Student: The target is an MmcQ/YjbR family DNA-binding protein from Bacteroidales: MVIFTESLNIEEVRDYCLAKPFVTEDMPFGDGYVTFRIAGKIFCCLPLARGRIVQLKWNPDEFDDVVETYSYVCQAWHWHKRHMIQFDFDESPIPDSVVQMLIDRSYQYVKGRLTKRQKAELGL

The starting antibody Fv is: VH: QVQLVQSGAEVKKPGASVKVSCKASGYGANYGQVHWVRQAPGQGLEWMGRINASHGNTKYAPRLQDRVTMTRDTSTSTVYMELSSLRSEDTAVYYCASTPGYKYYWGQGTTVTVSS VL: DVVMTQSPLSLPVTLGQPASISCKSSQSLLFSNGKNYLNWFQQRPGQSPRRLIYQASNRAPGVPDRFSGSGSGTDFTLKISRVEAEDVGVYYCLQSLEEPLLFGQGTRLEIK

Backbone model:
């Protein structure tokens, strides 16, 4: 159980999101919210004023599975029910690999739902 | 900020059941784990279990798992703790505590008195 | 189950003097992310508990800086640098690494 490894911080989560292909970053809700998009569609939001919360766009058909599998995952604040999940990766004992996997799943979900025009704009 | 408001005090006889409610209001109230913690007179805090308000799954303390049930009503942002087969030893203040991001907002407590 | 042991159970302190409370866990609370999932709560007479410290050393919002937490693994300490009258109450450690969550027995702090 005891592991003396460096854990993810919020800057590393940001960098992880930005390293994905075609990702842009903006602050549409003011200084407290960082949003990551692919072709203008949100897949991840970091409400920085609220601790180390990660909010992820999610396939609503898979919402029950993810919250059942990971006790620290819940419905995201102020977003449409079942369409966004969230977790606090600092306060909750979440393995770094799970944080990254959840981000990856969100990214792939949103990328897979891009329209033909959006995919063409990215050369996909 | 989250506010947790619990139902009022109860007096019960041994063998009865009690159901305590915990209604959440305010920013972030519907999303996290809700824990139930009790405190017998002059005693420390005892974790009873929790319910995930987003899904309804539960985990109970082993000592209580055969007598405790936790449920939710998402339409009213309320969770419930029901303790059955009450004994005098169940006399305690019962607290709910919300953990949206594990920040632990507490309800005001509900006194349950079990007396013959 | 992770057993939490506090000492002392009763702590009379002179106003203005430091106080120190120990909490020991039967298993390491250090998680793979480098954080210790140990919390300190304060319960003033007649009130609900409130969190003072999370992750062993981080003060919760609104907690005065005279409260500090330290320790790692299995040994943790809460310190009050200068005890004030409002600090009277019972202090609990809580491990939040794994379920079931377990509290220490409590340390009753009183002014001599």
């Amino acid at each position: 159980m005891v592991i003396f490894t460096e854990s993810l911080n919020i800057e590393e989560v940001r960098d992880y999101c930005l390293a994905k292909p075609f990702v842009t970053e903006d602050m549409p809700f003011g200084d407290g919210y960082v949003t990551f998009r692919i072709a203008g569609k949100i897949f991840c939001c970091l409400p920085l004023a609220r601790g180390r919360i990660v909010q992820l766009k999610w396939n609503p058909d898979e919402f029950d599975d993810v919250v059942e599998t990971y006790s620290y995952v819940c419905q995201a604040w102020h977003w449409h029910k079942r369409h966004m999940i969230q977790f606090d990766f600092d306060e909750s004992p979440i393995p770094d690999s799970v944080v990254q996997m959840l981000i990856d799943r969100s990214y792939q979900y949103v990328k897979g739902r891009l329209t033909k025009r959006q995919k063409a704009e990215l050369g996909l | 900020q989250v506010q947790l408001v619990q139902s009022g005090a109860e007096v019960k006889k041994p063998g009865a059941s009690v159901k305590v409610s915990c209604k959440a209001s305010g920013y972030g109230a519907n999303y996290g784990q809700v824990h139930w913690v009790r405190q017998a007179p002059g005693q420390g805090l005892e974790w009873m279990g929790r319910i995930n308000a987003s899904h309804g799954n539960t985990k109970y303390a082993p000592r209580l798992q055969d007598r405790v049930t936790m449920t939710r009503d998402t339409s009213t942002s309320t969770v419930y703790m029901e303790l059955s087969s009450l004994r005098s030893e169940d006399t305690a203040v019962y607290y709910c505590a919300s953990t949206p991001g594990y920040k632990y907002y507490w309800g005001q407590g509900t006194t349950v008195t079990v007396s013959s | 189950d992770v057993v939490m042991t506090q000492s002392p159970l009763s702590l009379p302190v002179t106003l203005g003097q430091p106080a120190s409370i120990s909490c020991k866990s039967s298993q390491s609370l250090l998680f793979s992310n480098g954080k210790n999932y140990l919390n300190w709560f304060q319960q003033r007479p007649g009130q609900s508990p409130r969190r003072l410290i999370y992750q062993a050393s981080n003060r919760a919002p609104g907690v005065p800086d005279r409260f500090s937490g330290s320790g790692s693994g299995t040994d943790f300490t809460l310190k009050i640098s200068r005890v004030e009258a409002e600090d009277v109450g019972v202090y609990y450690c809580l491990q939040s690494l794994e379920e079931p969550l377990l509290f220490g027995q409590g340390t009753r702090l009183e002014i001599k």

How does it sit?

Tutor: The heavy chain meets target residues from Asp64 to His78, plus Arg50. The light chain covers the Asp90 to Pro95 loop and the target's N-terminus. All structures and binding outcomes here are model outputs, not measurements. Numbering is sequential along each chain; antibody residues are marked heavy or light, and the rest are the target's.

Student: Heavy Gln33 hydrogen-bonds to the Ser71 backbone, and light Leu97 packs against Pro93. What does heavy Gln33Thr/light Leu97Val do to the interaction?

Tutor: It is predicted to loosen it. No reliable pose emerges, though the shorter side chains may fall short of their partners.

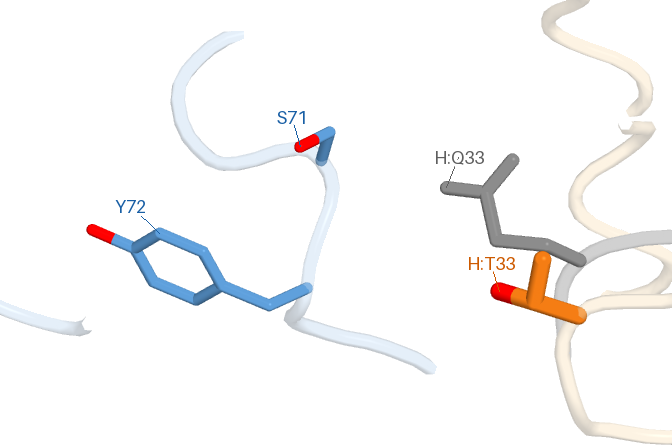
Heavy Gln33Thr near Ser71 and Tyr72, with old side chains gray, new ones orange and target residues blue. The close-ups each come from a single predicted structure, whose polar contacts are dashed; the discussion ignores those that don't recur across predictions.

Student: Heavy Tyr27 lies against Arg50 and His78, heavy Gly101 grazes Asp88 and Glu91, and light Leu30 meets Phe4. Would heavy Tyr27Thr/heavy Gly101Lys/light Leu30Phe bind better or worse?

Tutor: Worse than the reference, the best design so far, by prediction. Its placement is uncertain; losing the tyrosine ring could contribute.

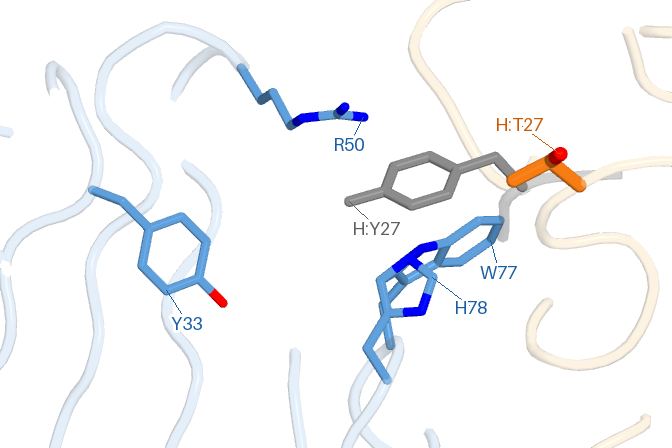
Heavy Tyr27Thr with target Tyr33, Arg50, Trp77 and His78.

Student: Heavy Tyr31 covers Cys74 and Gln75, light Phe31 covers Pro93 through Pro95, and light Leu97 adjoins Pro93. Is binding diminished in heavy Tyr31Pro/light Phe31Leu/light Leu97Ile?

Tutor: Yes, computed binding is diminished, with no dependable pose. Aromatic rings stack well on proline, which leucine may not reproduce.

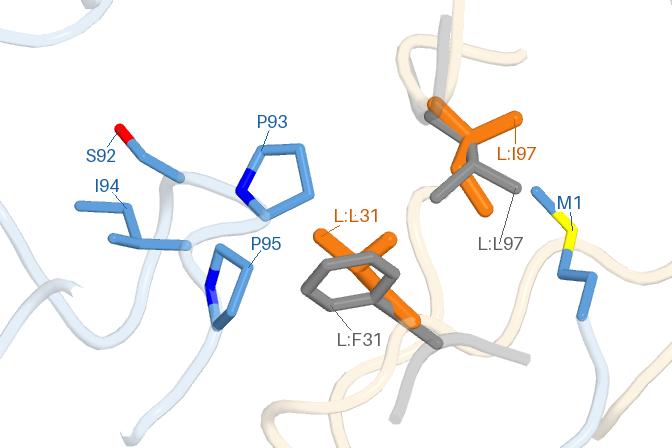
Light Phe31Leu/light Leu97Ile overlaid on the reference pose, near Pro93 through Pro95.

Student: Heavy Gly28 brushes Trp77, heavy Gln33 bonds to Ser71, and heavy Tyr102 skims Glu91. Is heavy Gly28Pro/heavy Gln33Pro/heavy Tyr102Val worth synthesizing for tighter binding?

Tutor: Probably not; predicted binding looks unchanged, so the reference stays. Neither proline keeps a steady contact, the valine grazes Gly51, Asp88 and Glu91, and heavy Tyr27 leaves His78. The glutamine's hydrogen bond seems dispensable.

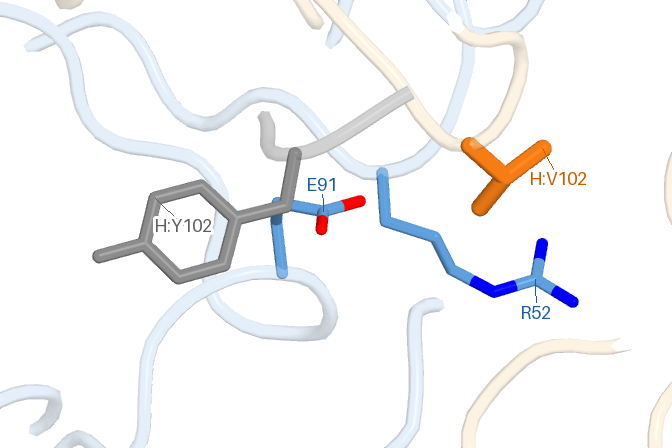
Heavy Tyr102Val near Arg52 and Glu91, with the old binder overlaid on the new pose.

Student: Heavy Ser54 touches Cys74 and hydrogen-bonds to the Gln75 backbone; light Gly34 brushes Thr5. What does heavy Ser54Gly/light Gly34Ala do?

Tutor: It loosens the modelled interaction. The pose is unresolved, but losing the serine hydroxyl could matter.

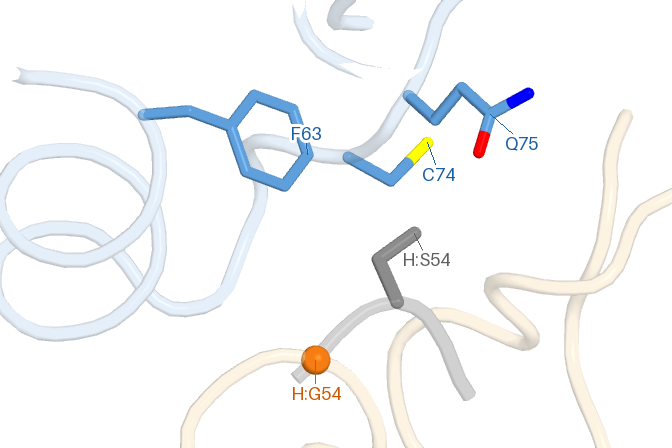
Heavy Ser54Gly with Phe63, Cys74 and Gln75.

Student: Heavy Tyr102 skims Glu91, light Phe31 rests on Pro93 through Pro95, and light Tyr54 has no steady partner. Better or worse with heavy Tyr102Ala/light Phe31Gly/light Tyr54Phe?

Tutor: Predicted worse, without a trustworthy pose. Glycine would probably leave that hydrophobic patch uncovered.

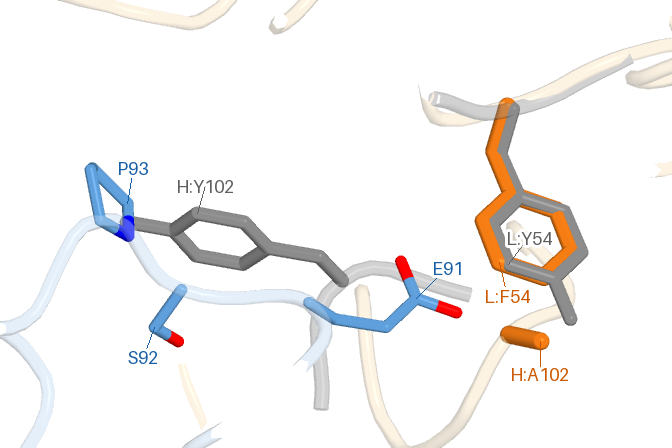
Heavy Tyr102Ala/light Tyr54Phe overlaid on the reference pose, near Glu91 through Pro93.

Student: Heavy Asn57 grazes Val67 and Glu68, light Ser28 has no stable contact, and light Phe31 covers the proline patch. Does heavy Asn57Arg/light Ser28Gln/light Phe31Trp diminish binding?

Tutor: Yes, in the prediction, and no clear pose forms. Tryptophan may fit the patch poorly, though its companions could be responsible.

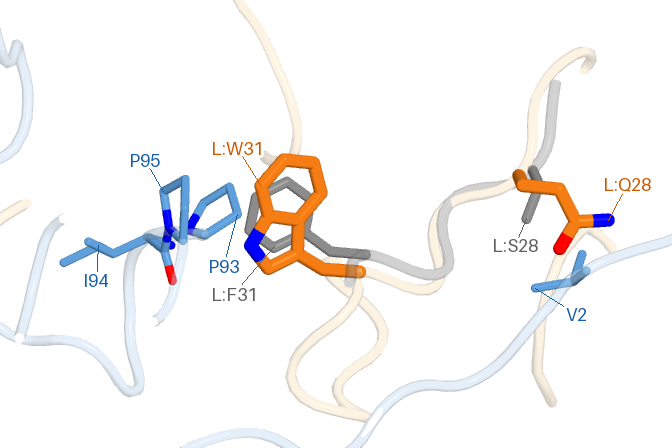
Light Phe31Trp/light Ser28Gln with Val2 and Pro93 through Pro95.

Student: Heavy Gly28 brushes Trp77, and heavy Asn52 lightly touches Val67, Ser71 and Val73. Is heavy Gly28Leu/heavy Asn52Tyr worth making?

Tutor: No, it is expected to bind worse. Its placement is doubtful; both mutations add bulk where room may be scarce.

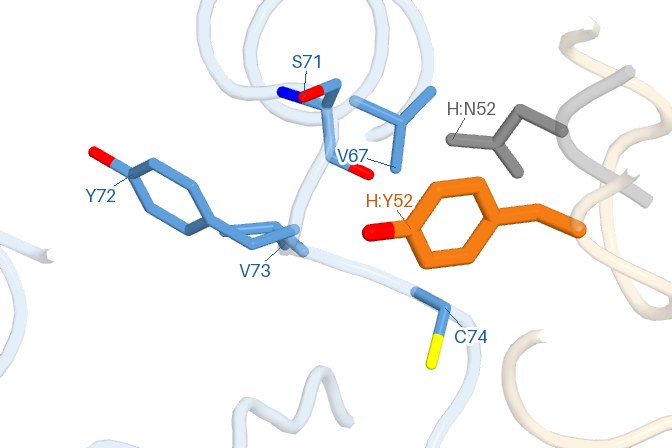
Heavy Asn52Tyr with Val67 and Ser71 through Cys74.

Student: Heavy Tyr31 sits on Cys74 and Gln75, and light Phe31 on the proline patch. What does heavy Tyr31Asn/light Phe31Tyr do?

Tutor: It loosens predicted binding, leaving no credible pose. Every replacement of either residue has fared worse, suggesting both fit well, but none came alone.

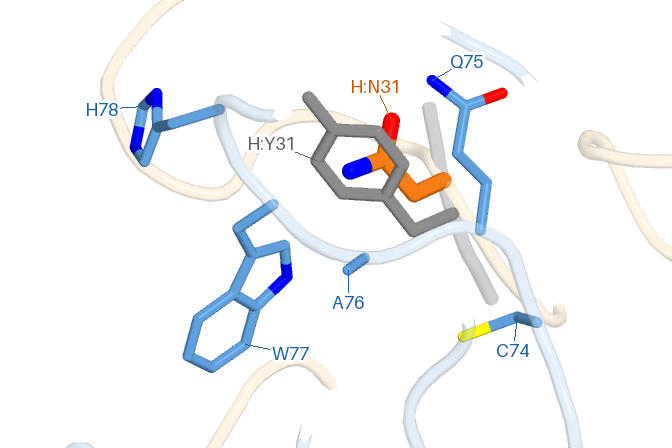
Heavy Tyr31Asn with Cys74 through His78.

Student: Heavy Gln33 bonds to the Ser71 backbone, while heavy Arg50 only grazes that serine. Would heavy Gln33Leu/heavy Arg50Trp bind better or worse?

Tutor: Far better, by prediction, and it becomes the reference. The tryptophan packs against Ser71, which the leucine just brushes. Nonpolar cover may suit this spot better than buried polar groups, though the credit cannot be divided.

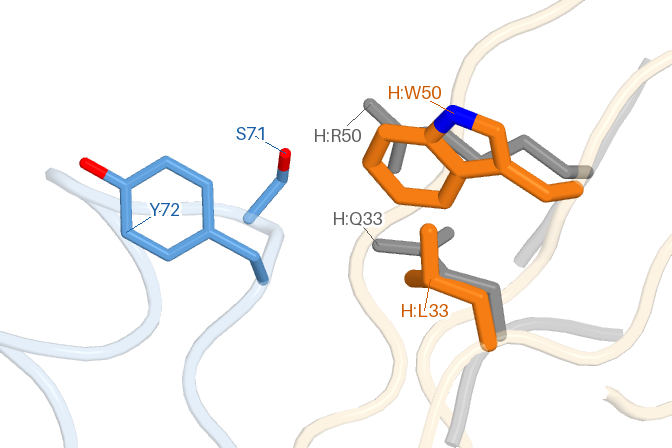
Heavy Gln33Leu/heavy Arg50Trp with Ser71 and Tyr72.

Student: Heavy Thr99 skims Glu91. Light Tyr37 lies against Ser92 and Pro93 and hydrogen-bonds to the Ser92 backbone. Is binding diminished in heavy Thr99Asn/light Tyr37His?

Tutor: Yes, the computed loss is large, and the pose is unreliable. Histidine may be too short to preserve that bond.

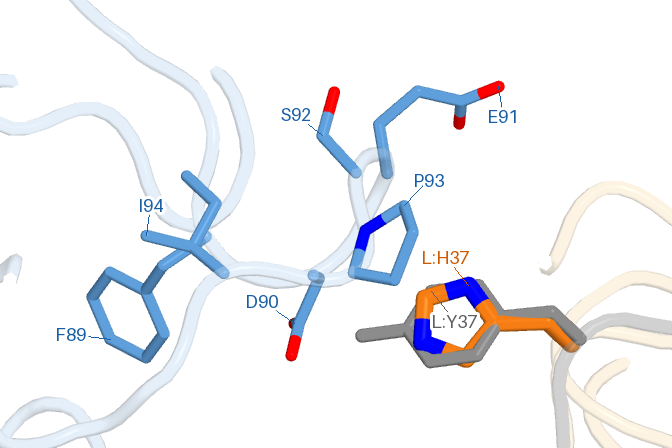
Light Tyr37His overlaid on the reference pose, near Phe89 through Ile94.

Student: Heavy Pro100 brushes Trp77, heavy Gly101 grazes Arg50, Asp88 and Glu91, and light Tyr37 holds Ser92 and Pro93. Is heavy Pro100Gly/heavy Gly101Met/light Tyr37Phe worth synthesizing?

Tutor: No, the model has it binding worse. The new glycine has no steady partner, and methionine settles against Trp77. Phenylalanine covers Glu91 through Pro93 but cannot bond to Ser92, and light Lys35 loses a hydrogen bond to the Phe89 backbone. The packing apparently fails to compensate.

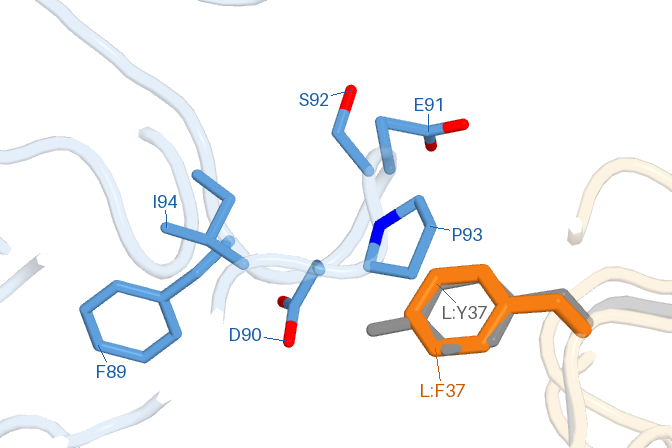
Light Tyr37Phe with Phe89 through Ile94.

Student: Heavy Gly101 and light Tyr37 have those same partners, and light Ser32 brushes Glu6. What does heavy Gly101Arg/light Ser32Ala/light Tyr37Phe do?

Tutor: It greatly loosens the predicted interaction, with no convincing pose. The hydroxyl is missing again, and arginine might crowd the site or repel target Arg50.

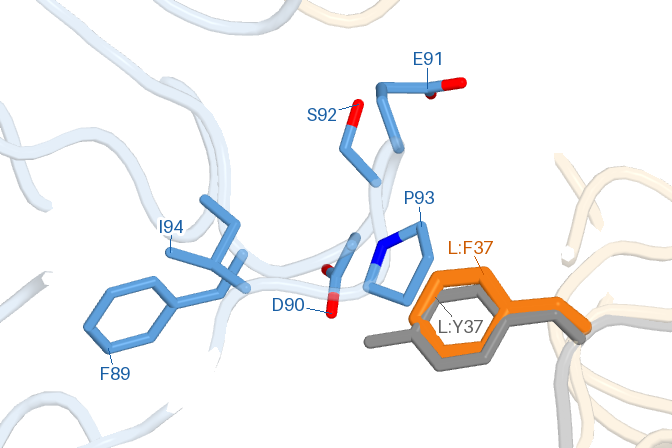
Light Tyr37Phe with the target's Phe89 through Ile94.

Student: Heavy Pro100 brushes Trp77, heavy Lys103 has no steady contact, and heavy Tyr104 skims Glu91. Better or worse with heavy Pro100Asp/heavy Lys103Glu/heavy Tyr104Trp?

Tutor: Predicted better, making it the new reference. Aspartate forms a salt bridge with target Arg50, tryptophan hydrogen-bonds to Glu91, and the new glutamate stays unengaged. Light Lys35 gains a bond to the Leu8 backbone, while light Asn33 loses its bond to Ser7. Matching the target's charged groups plausibly helps, though no mutation is isolated.

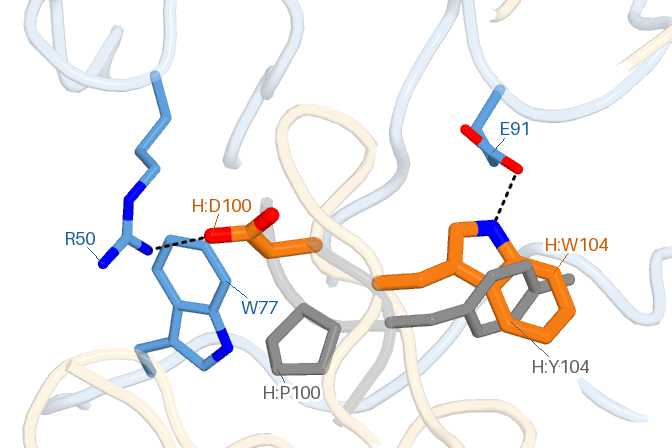
Heavy Pro100Asp/heavy Tyr104Trp with target Arg50, Trp77 and Glu91.

Student: Heavy Tyr27 now hydrogen-bonds to target Tyr33 besides lying against Arg50 and His78, and heavy Tyr102 grazes Arg52. Does heavy Tyr27Trp/heavy Tyr102Glu diminish binding?

Tutor: Yes, sharply, in the model. Glutamate forms a salt bridge with Arg50, but tryptophan keeps only His78. Heavy Asn52 and light Lys35 lose their bonds to the Ser71 and Leu8 backbones. These losses seem to outweigh the added charge pair.

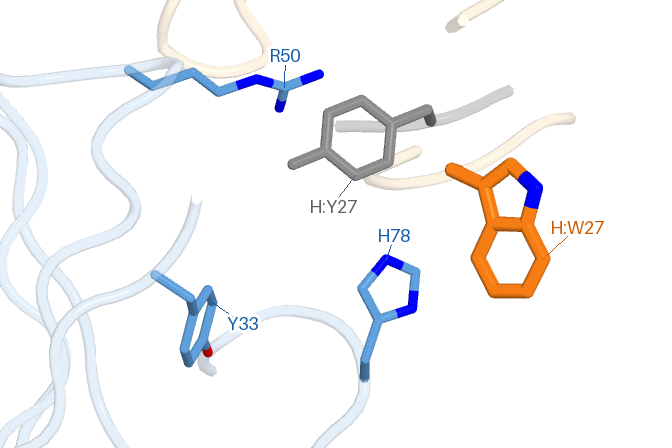
Heavy Tyr27Trp with target Tyr33, Arg50 and His78.

Student: Heavy Thr99 rests against Glu91, and light Tyr54 packs against and hydrogen-bonds to Arg52. Is heavy Thr99Ile/light Tyr54Arg worth making?

Tutor: Probably not; computed binding is about the same, so the reference stays. Isoleucine still meets Glu91, and arginine trades Arg52 for a salt bridge with Asp90. Heavy Trp104 loses its bond to Glu91, light Tyr37 its packing there, and light Lys35 its bond to Leu8. Gains and losses appear to cancel.

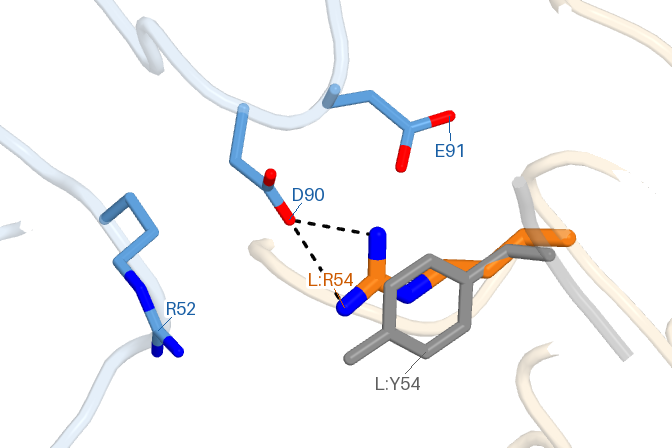
Light Tyr54Arg with Arg52, Asp90 and Glu91.

Student: Which design is best overall?

Tutor: The one combining heavy Gln33Leu/Arg50Trp and heavy Pro100Asp/Lys103Glu/Tyr104Trp. It is predicted to bind far better than the start, with moderate confidence in its interface.

Its sequence is: VH: QVQLVQSGAEVKKPGASVKVSCKASGYGANYGLVHWVRQAPGQGLEWMGWINASHGNTKYAPRLQDRVTMTRDTSTSTVYMELSSLRSEDTAVYYCASTDGYEWYWGQGTTVTVSS VL: DVVMTQSPLSLPVTLGQPASISCKSSQSLLFSNGKNYLNWFQQRPGQSPRRLIYQASNRAPGVPDRFSGSGSGTDFTLKISRVEAEDVGVYYCLQSLEEPLLFGQGTRLEIK

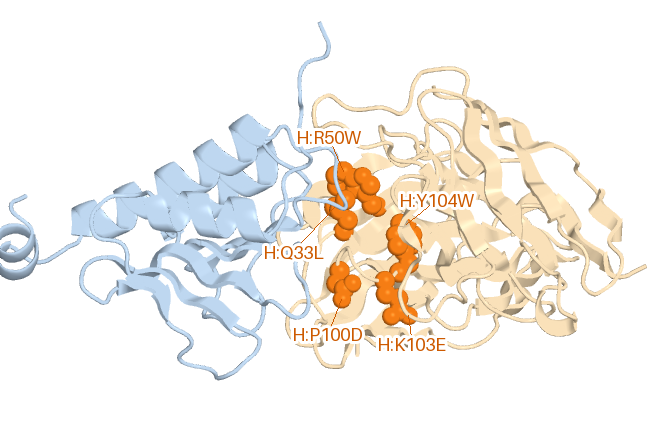
The final complex, target pale blue and binder pale orange, with changed side chains as orange spheres.

Student: What does this target want from a binder?

Tutor: The predictions favor aromatic cover: heavy Tyr27 on Arg50 and His78, heavy Tyr31 on Gln75, heavy Trp50 on Ser71 with heavy Leu33 nearby, and light Phe31 on Pro93 through Pro95. They favor hydrogen bonds to the target backbone from heavy Asn52, heavy Ser54 and light Tyr37, with heavy His55 against Asp64, Val67 and Glu68. Charged groups need partners: heavy Asp100 for Arg50, light Lys35 for Asp90, and light Arg51 and heavy Trp104 for Glu91.

Since mutations always came in groups, the cautions are inferences. Avoid long side chains at heavy Gly101, whose backbone bonds to Arg52 and Asp88, replacing heavy Tyr27, heavy Tyr31 or light Phe31, removing the hydroxyl of light Tyr37, and adding salt bridges at the expense of existing hydrogen bonds.